# Substitutions in an antibody Fv against a MerR family regulator

The surface covered by the binder was a helical face of a MerR family transcriptional regulator from Helicobacter rodentium, possibly a single domain of that protein. Leucines and aromatic side chains lay there among acidic and basic ones. All structures and binding outcomes here were computed, and none was measured in an experiment.

Target sequence: MTYTILEAEHKSGIPSRKIRFWLDKGLFPNIYKDKNGVRLFNQKDIDWLCWINLYRELGMSIKELKYYKDLCEKGDDTLRERLKIIQAQKKKNLAQLAKAQENIAM

Starting Fv: VH: EVQLLESGGGLVQPGGSLRLSCAASGFPFDLYLMNWVRQAPGKGLEWVSSIDVDGSSTYYADSLKGRFTISRDNSKNTLYLQMNSLRAEDTAVYYCARLANFALDIWGQGTLVTVSS VL: QSVLTQPPSASGTPGQRVTISCTGTSSLTRSTMPVSWYQQLPGTAPKLLIYGNFIRPSGVPNRFSGSKSGTSASLAISGLRSEDFADYYCGTSNVLTDKTVFGGGTRLEIK

The predicted pose of the binder on its target:
């Protein structure tokens, strides 16, 4: 099953302008294009799209996401490295929460 | 291949204690968050607890009020649930489950805990 | 205690399509609260059907599909079969705290 950008927007709820932005930034280096140049997302591409959307919202940079994608392409030998990246992001987000709570405490 | 097997269930009196174990195989256990979920007879699923990959963070359902302790031993690929001050309402099948992609993707078969007065 | 509400039952006939709803609070709209769906056949452990609101794990037939819109999520089952008689649970695991909440479950009957 493959999806055009508009079909990916319909399925995911992610605006097609965001999807195009991430394509332009090189987050889908292996995306399939048909003979007319139309980009087609397979299931792994949809999974990655949703991952990008989540971690962009949590504050992960495009550079960090590219590095993470490169690790994913290398297979299971990189699982520990990928875990470290995700744990670091989680710690950062939880620290931001703690700081916000401290700033509003009396 | 990827398997989770719970053990340690049984019959216990109210106020008693039990320790559940979950043996993991077929995957790198220390890279995955682990969970306990229980199901009382004829009832729905109730999340009990979760533990981070190295045991550094643990979370519990509010209903447990500090009576249960989740732990893991990564050298033995084993997850534990220490249950203290057991009550009749703790009677359930207890499942261990692996978290992947923010969902519980692998479940054990469960172990029955019966707390009867 | 559950913040996810499901109808207690649903039914359908073989070959037809059924949907099961899962309604949460405003927090369910957030990307940190992805919805998952679980099938529990009688006498068995739950099995993951859907994660990330709509993504099927490898090995789950494409007749199972999920969606999330606003505070509501839906599991759709097309081409109903007698083996689809089961309880179906929605759930969400918070991506930062790893706390999980389940819906109350929906018993699907095949008539």
């Amino acid at each position: 099953m493959t999806y055009t950008i508009l079909e990916a927007e319909h399925k995911s709820g992610i605006p097609s302008r965001k999807i195009r932005f991430w394509l332009d930034k090189g987050l889908f280096p292996n995306i399939y294009k048909d003979k007319n140049g139309v980009r087609l997302f397979n299931q792994k591409d949809i999974d990655w799209l949703c991952w990008i959307n989540l971690y962009r919202e949590l504050g992960m940079s495009i550079k960090e996401l590219k590095y993470y994608k490169d690790l994913c392409e290398k297979g299971d030998d990189t699982l520990r490295e990928r875990l470290k990246i995700i744990q670091a992001q989680k710690k950062k987000n939880l620290a931001q929460l703690a700081k916000a709570q401290e700033n509003i405490a009396m | 291949e990827v398997q989770l097997l719970e053990s340690g269930g049984g019959l216990v009196q109210p106020g008693g204690s039990l320790r559940l174990s979950c043996a993991a195989s077929g995957f790198p256990f220390d890279l995955y968050l682990m969970n306990w979920v229980r199901q009382a007879p004829g009832k729905g699923l109730e999340w009990v607890s979760s533990i981070d990959v190295d045991g550094s963070s643990t979370y519990y359902a509010d209903s447990l009020k500090g009576r249960f302790t989740i732990s893991r031993d990564n050298s033995k690929n084993t997850l534990y649930l220490q249950m203290n001050s057991l009550r009749a309402e703790d009677t359930a099948v207890y499942y261990c489950a692996r978290l992947a992609n923010f969902a519980l993707d692998i479940w054990g078969q469960g172990t029955l805990v019966t707390v009867s007065s | 205690q559950s913040v996810l509400t499901q109808p207690p039952s649903a039914s359908g006939t073989p070959g037809q399509r059924v949907t099961i709803s899962c309604t949460g609070t405003s927090s369910l709209t957030r990307s940190t609260m992805p919805v998952s769906w679980y099938q529990q056949l009688p006498g068995t452990a739950p099995k993951l059907l859907i994660y990330g609101n709509f993504i099927r794990p490898s090995g789950v037939p494409n007749r199972f599909s999920g969606s999330k819109s606003g505070t509501s999520a839906s599991l759709a089952i097309s081409g109903l079969r007698s083996e689809d008689f089961a309880d179906y649970y929605c759930g969400t695991s918070n991506v930062l705290t790893d706390k999980t909440v389940f819906g109350g479950g929906t018993r699907l009957e095949i008539k």

Numbering runs sequentially along each chain. Binder residues are marked VH or VL, and unmarked residues belong to the target. Each mutant was made from and compared with the template, meaning the best design up to that point.

1. VL L96->W enlarged a CDR-L3 leucine that rested against L58, K90 and N93. When binding was evaluated, the substitution was predicted to hurt, and the template stayed. Tryptophan kept L58 and N93 but lost K90, while neighbouring VL V95 came away from L54. The indole was probably too bulky to sit comfortably here.

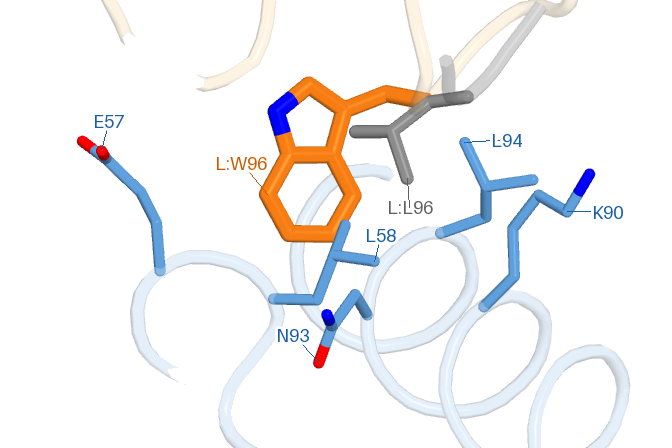
VL L96->W near L58, K90 and N93, with the old side chain in gray, the new one in orange and target residues in blue. Only one of the repeated predictions is pictured each time, with dashes for its possible hydrogen bonds; the description keeps to bonds found in a majority of the models.

2. VL T32->W was paired with VL Y51->N. The CDR-L1 threonine had grazed L54 and L58, and the framework tyrosine had hydrogen-bonded to D47. Carrying both, the binder was predicted to attach more firmly, and this mutant became the template. Tryptophan lay against E57 and L58, plausibly covering surface that threonine could hardly reach. Asparagine only brushed W51, which VH F102 now contacted. The pair alone could not show which substitution helped.

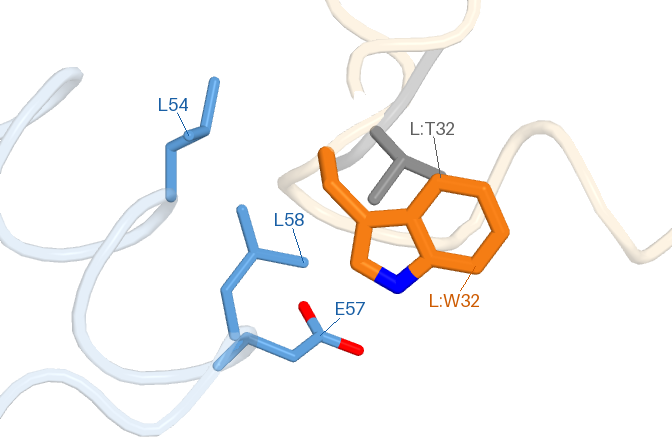
VL T32->W beside L54, E57 and L58.

3. VL F54->Y came together with VL L96->W. The CDR-L2 phenylalanine had touched S12, I46 and C50, and the leucine L58 and N93. The predicted change in binding was a large decrease, so neither was kept. Tyrosine added hydrogen bonds to the backbone of I46 and C50, and tryptophan kept leucine's partners, but VL S31 lost its backbone hydrogen bond to E57. Given the first mutant, tryptophan was the likelier cause.

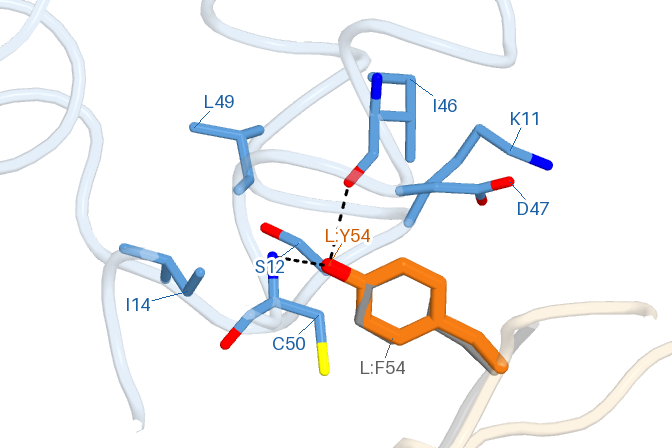
VL F54->Y among S12, I46 and C50.

4. VL N51->Y restored the original tyrosine where asparagine made only glancing contact with W51. The reversal was predicted to hurt binding, and asparagine stayed. The hydrogen bond to D47 returned, but perhaps did not repay the cost of fitting a large ring here. With VL W32 present, the smaller residue was preferred.

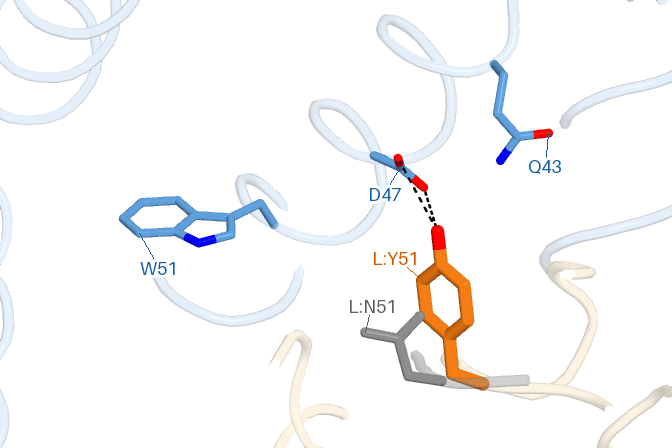
VL N51->Y near Q43, D47 and W51.

5. VL F54->Y, on its own, added a hydroxyl to the ring lying against S12, I46 and C50. With it, the binder was expected to hold more firmly, and the template took on the tyrosine. The ring kept its partners and gained hydrogen bonds to the backbone of I46 and C50, which probably anchored an already good fit. This also pointed to VL W96 as the liability in mutant 3.

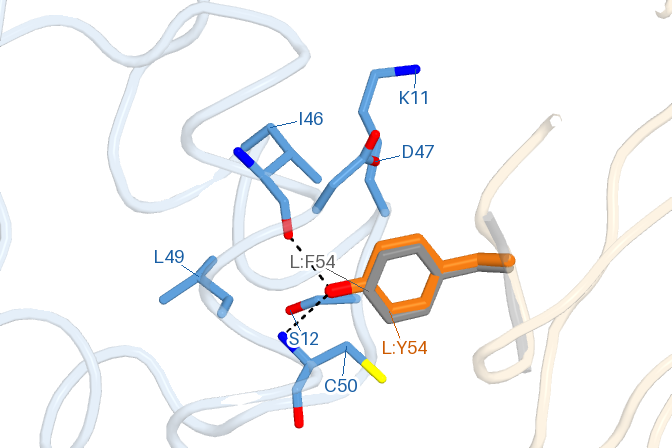
VL F54->Y with S12, I46 and C50 around it.

6. VL V95->H and VL L96->W altered adjacent CDR-L3 residues, the valine touching L54 and the leucine L58 and N93. Computed binding fell sharply, and the template stood. The binder shifted on the target, leaving histidine just grazing K90 and tryptophan just grazing N93 and L94. The salt bridge from VL R30 to E57 also broke. The loop apparently could not seat these rings together.

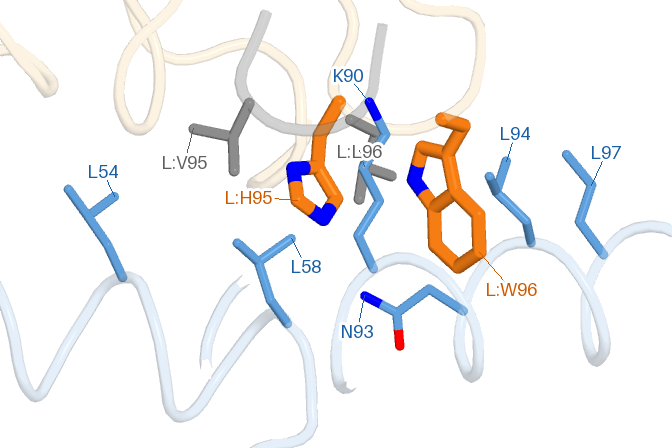
VL V95->H and VL L96->W near L54, L58, K90, N93 and L94.

7. VL V95->H alone exchanged the valine on L54 for an imidazole. It was predicted to hurt binding badly and was discarded. Histidine touched L58 instead, while VL R30 lost its salt bridge to E57 and VL S31 lost N53. A polar ring probably suited this leucine-rich patch poorly, and it needed no help from tryptophan to cause a large loss.

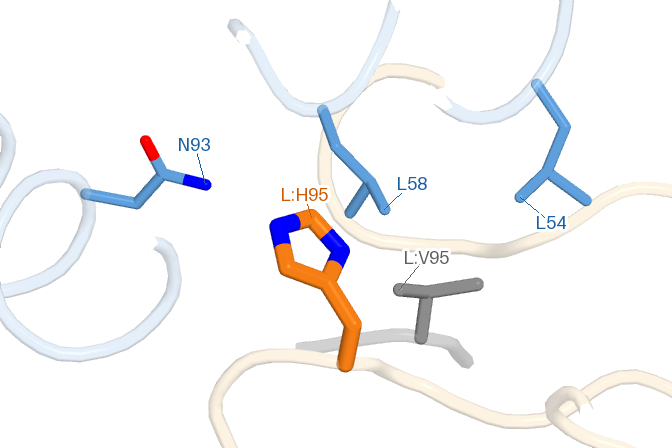
VL V95->H beside L54, L58 and N93.

8. VH N101->S shortened a CDR-H3 residue that leaned on W51. The resulting binder was predicted to attach far less firmly, so asparagine remained. Serine found no lasting partner, and adjacent VH F102 lost Y55. Asparagine's flat amide may both cover the tryptophan and help position the loop.

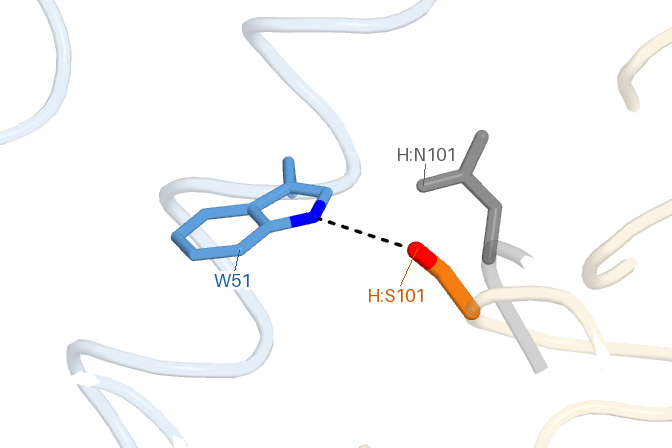
VH N101->S near W51.

9. VH D30->N and VH L31->R changed CDR-H1, where aspartate formed a salt bridge with R80 and leucine contacted L79 and R80. The prediction was a large decrease in binding, and the pair was dropped. Asparagine made no stable contact. Arginine kept L79 and formed a salt bridge with D76, but neither residue engaged R80. Removing a negative charge and adding a positive one near R80 was probably unfavorable, though the effects could not be separated.

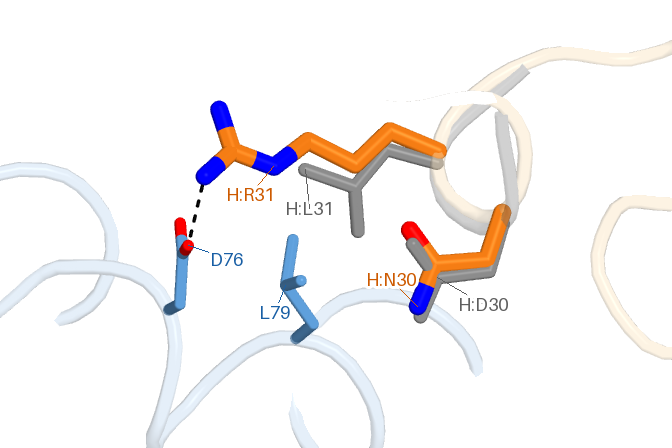
VH D30->N and VH L31->R near D76 and L79, with the old binder laid onto the new pose.

10. VH L31->I moved the branch point of the side chain touching L79 and R80. Modelling indicated that this hurt binding greatly, and leucine stayed. Isoleucine kept those partners and even reached L83, yet across the interface VL R30 lost its salt bridge to E57 and VL S31 lost N53. The different shape may have nudged the whole Fv out of place.

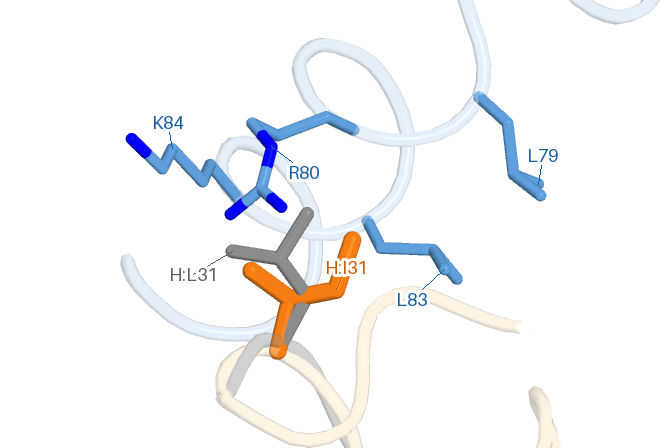
VH L31->I beside L79, R80 and L83, with the old binder overlaid on the new pose.

11. VH L31->M put an unbranched, flexible side chain in place of the same leucine on L79 and R80. This binder was expected to hold far less firmly and was set aside. Methionine touched the same residues, so the contacts did not explain the loss. Together with isoleucine, it suggested that leucine's particular shape mattered beyond being hydrophobic.

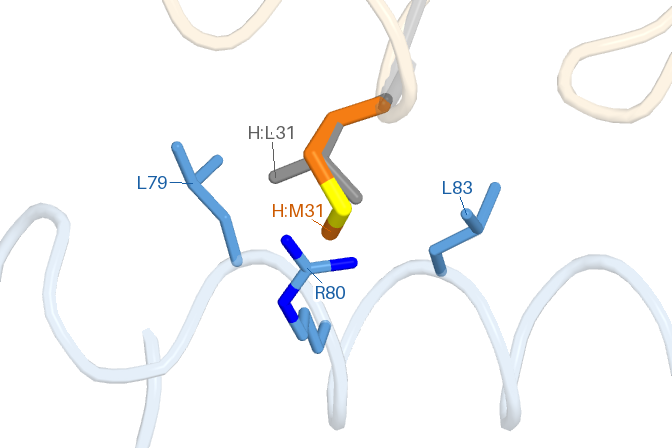
VH L31->M near L79, R80 and L83.

12. VL V95->F placed an aromatic ring where valine met L54. Predicted binding increased, and this mutant became the template. Phenylalanine reached L58, I86 and K90, and its backbone hydrogen-bonded to K90, while VL L96 gave up L58. The contrast with histidine suggested that this site had room for a ring but favored a nonpolar one.

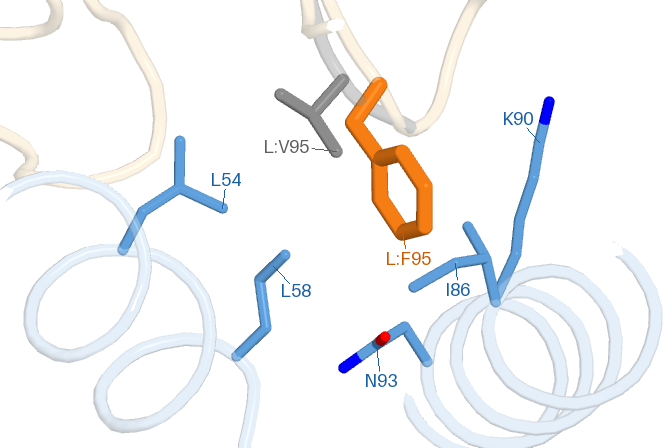
VL V95->F among L54, L58, I86 and K90.

13. VH D30->A removed the carboxylate paired with R80. Evaluation predicted that it hurt binding, so aspartate was retained. Alanine had no consistent contact, and distant VL S31 lost hydrogen bonds to N53 and E57. The salt bridge probably helped secure the VH end of the interface.

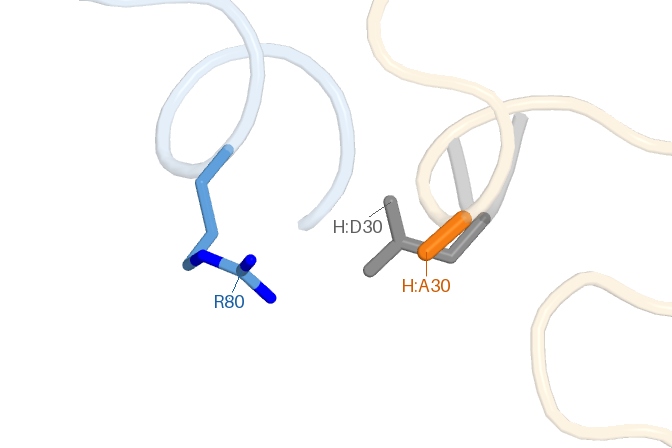
VH D30->A near R80.

14. VL R30->Y replaced the CDR-L1 arginine that formed a salt bridge with E57. Carrying tyrosine, the binder was predicted to attach less firmly, and the template was unchanged. The ring found no steady partner, and neighbouring VL S31 again lost hydrogen bonds. A neutral side chain presumably could not replace the attraction to glutamate.

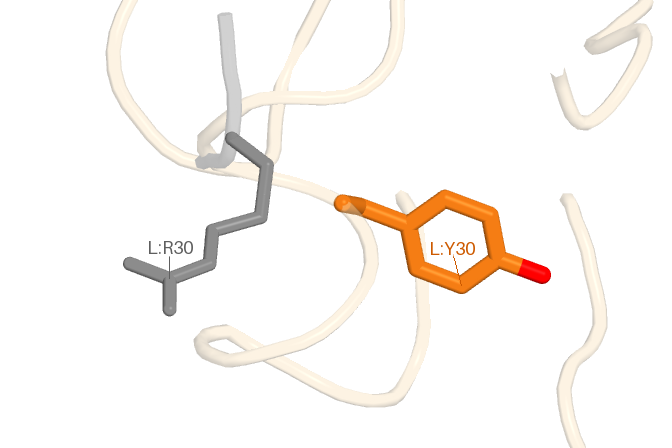
VL R30->Y, with the old binder laid onto the new pose and no target residue close enough to draw.

15. VL G52->F and VL I55->Y enlarged two CDR-L2 residues. Glycine had lightly touched C50 and W51, and isoleucine had rested on D47, C50 and W51. The computed change was a steep decrease in binding, and neither was adopted. Phenylalanine reached W51 and L54, but tyrosine kept only D47, and VL N51 lost W51. The rings probably crowded the loop against the helix, although either might have been responsible.

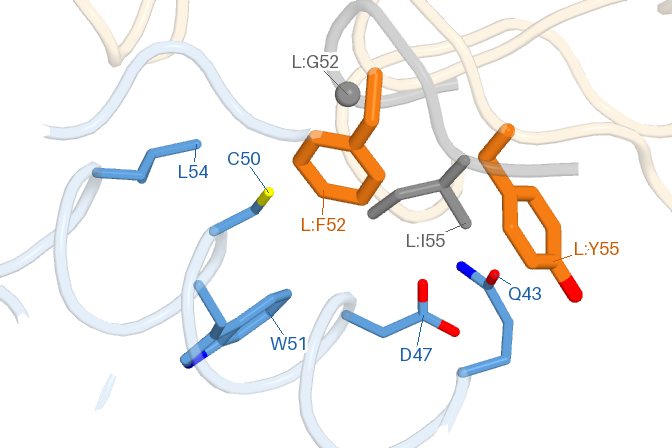
VL G52->F and VL I55->Y near D47, C50, W51 and L54.

16. VH D30->K was combined with VL Y54->V. Aspartate had paired with R80, while tyrosine had touched S12, I46 and C50 and hydrogen-bonded to the backbone of the latter two. The combination was predicted to hurt binding and went no further. Lysine put a positive charge close to R80, and valine reached only C50. Repulsion and lost contact could each have contributed.

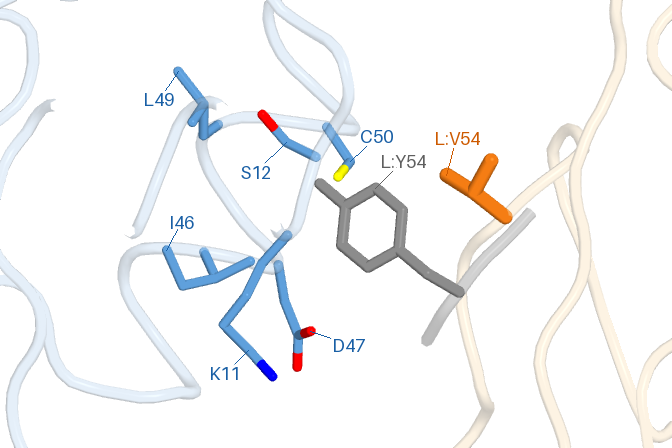
VL Y54->V near S12, I46 and C50.

17. VH D30->N and VL S31->G changed the partner of R80 and a serine hydrogen-bonded to N53 and E57. With both, the binder was expected to hold less firmly, and the template remained. Asparagine only skimmed R80, glycine had no lasting contact, and VL Y54 lost its hydrogen bonds to I46 and C50. Weakened polar contacts at both sites were a plausible cause, with the share of each unknown.

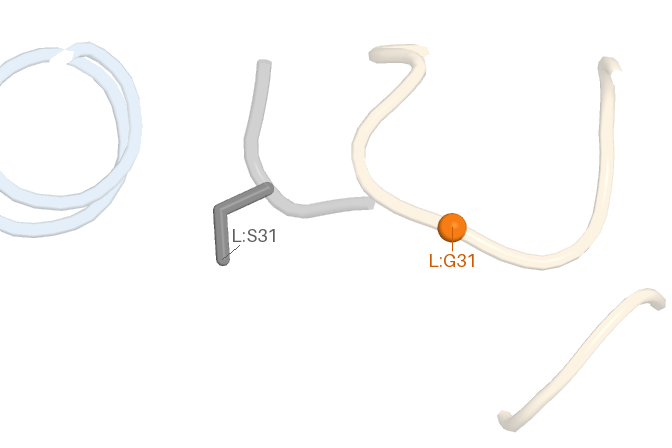
VL S31->G, with the old binder overlaid on the new pose and no target residue near enough to show.

18. VL S31->T added a methyl group to that serine beside N53 and E57. Predicted binding decreased, and serine was kept. Threonine touched E57 without the hydrogen bonds, and adjacent VL W32 came away from L54, E57 and L58. Keeping a hydroxyl was not enough, probably because the extra branch disturbed a closely fitted loop.

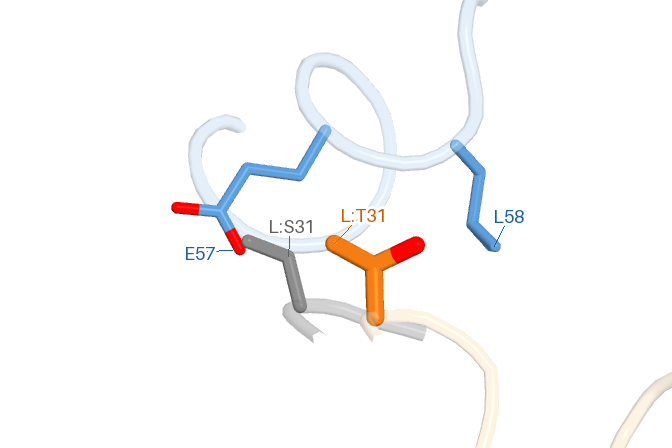
VL S31->T beside E57 and L58, with the old binder laid onto the new pose.

The best design overall was mutant 12, carrying VL T32->W, VL Y51->N, VL F54->Y and VL V95->F. It was predicted to bind far better than the starting Fv, with a confidently modelled interface.

Final Fv: VH: EVQLLESGGGLVQPGGSLRLSCAASGFPFDLYLMNWVRQAPGKGLEWVSSIDVDGSSTYYADSLKGRFTISRDNSKNTLYLQMNSLRAEDTAVYYCARLANFALDIWGQGTLVTVSS VL: QSVLTQPPSASGTPGQRVTISCTGTSSLTRSWMPVSWYQQLPGTAPKLLINGNYIRPSGVPNRFSGSKSGTSASLAISGLRSEDFADYYCGTSNFLTDKTVFGGGTRLEIK

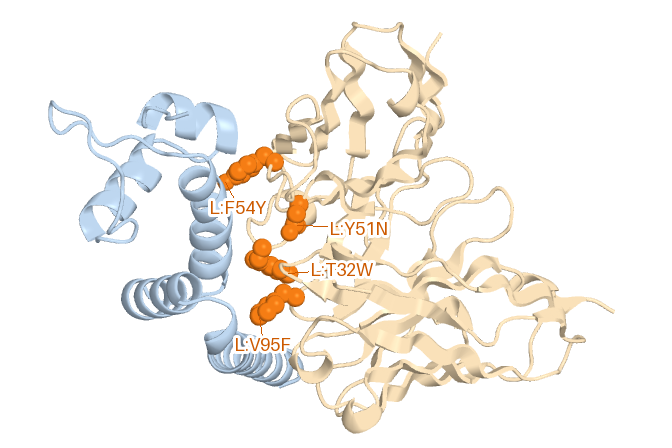
The final complex, with the target in pale blue, the binder in pale orange and side chains that differ from the start as orange spheres.

On this target, the predictions favored nonpolar cover for the patch around L54, Y55, L58 and I86, supplied by VL F95, VH F102 and VL W32, though the tryptophan's own benefit was never isolated. They favored tyrosine at VL 54, whose hydroxyl could reach the backbone around I46 and C50, and asparagine at both VL 51 and VH 101 beside W51. Complementary charges framed the interface, with VH D30 facing R80, VL R30 facing E57 and the untested VL D98 facing K90. Close fits called for leucine at VH 31 against L79, R80 and L83, and serine at VL 31 against N53 and E57.

The predictions disfavored histidine at VL 95, tryptophan at VL 96, large rings at VL 52 and VL 55 together, and loss of the salt bridges to R80 or E57. Even swapping leucine for isoleucine at VH 31, or serine for threonine at VL 31, lowered predicted binding, so similar chemistry was no substitute for the shape those sites preferred.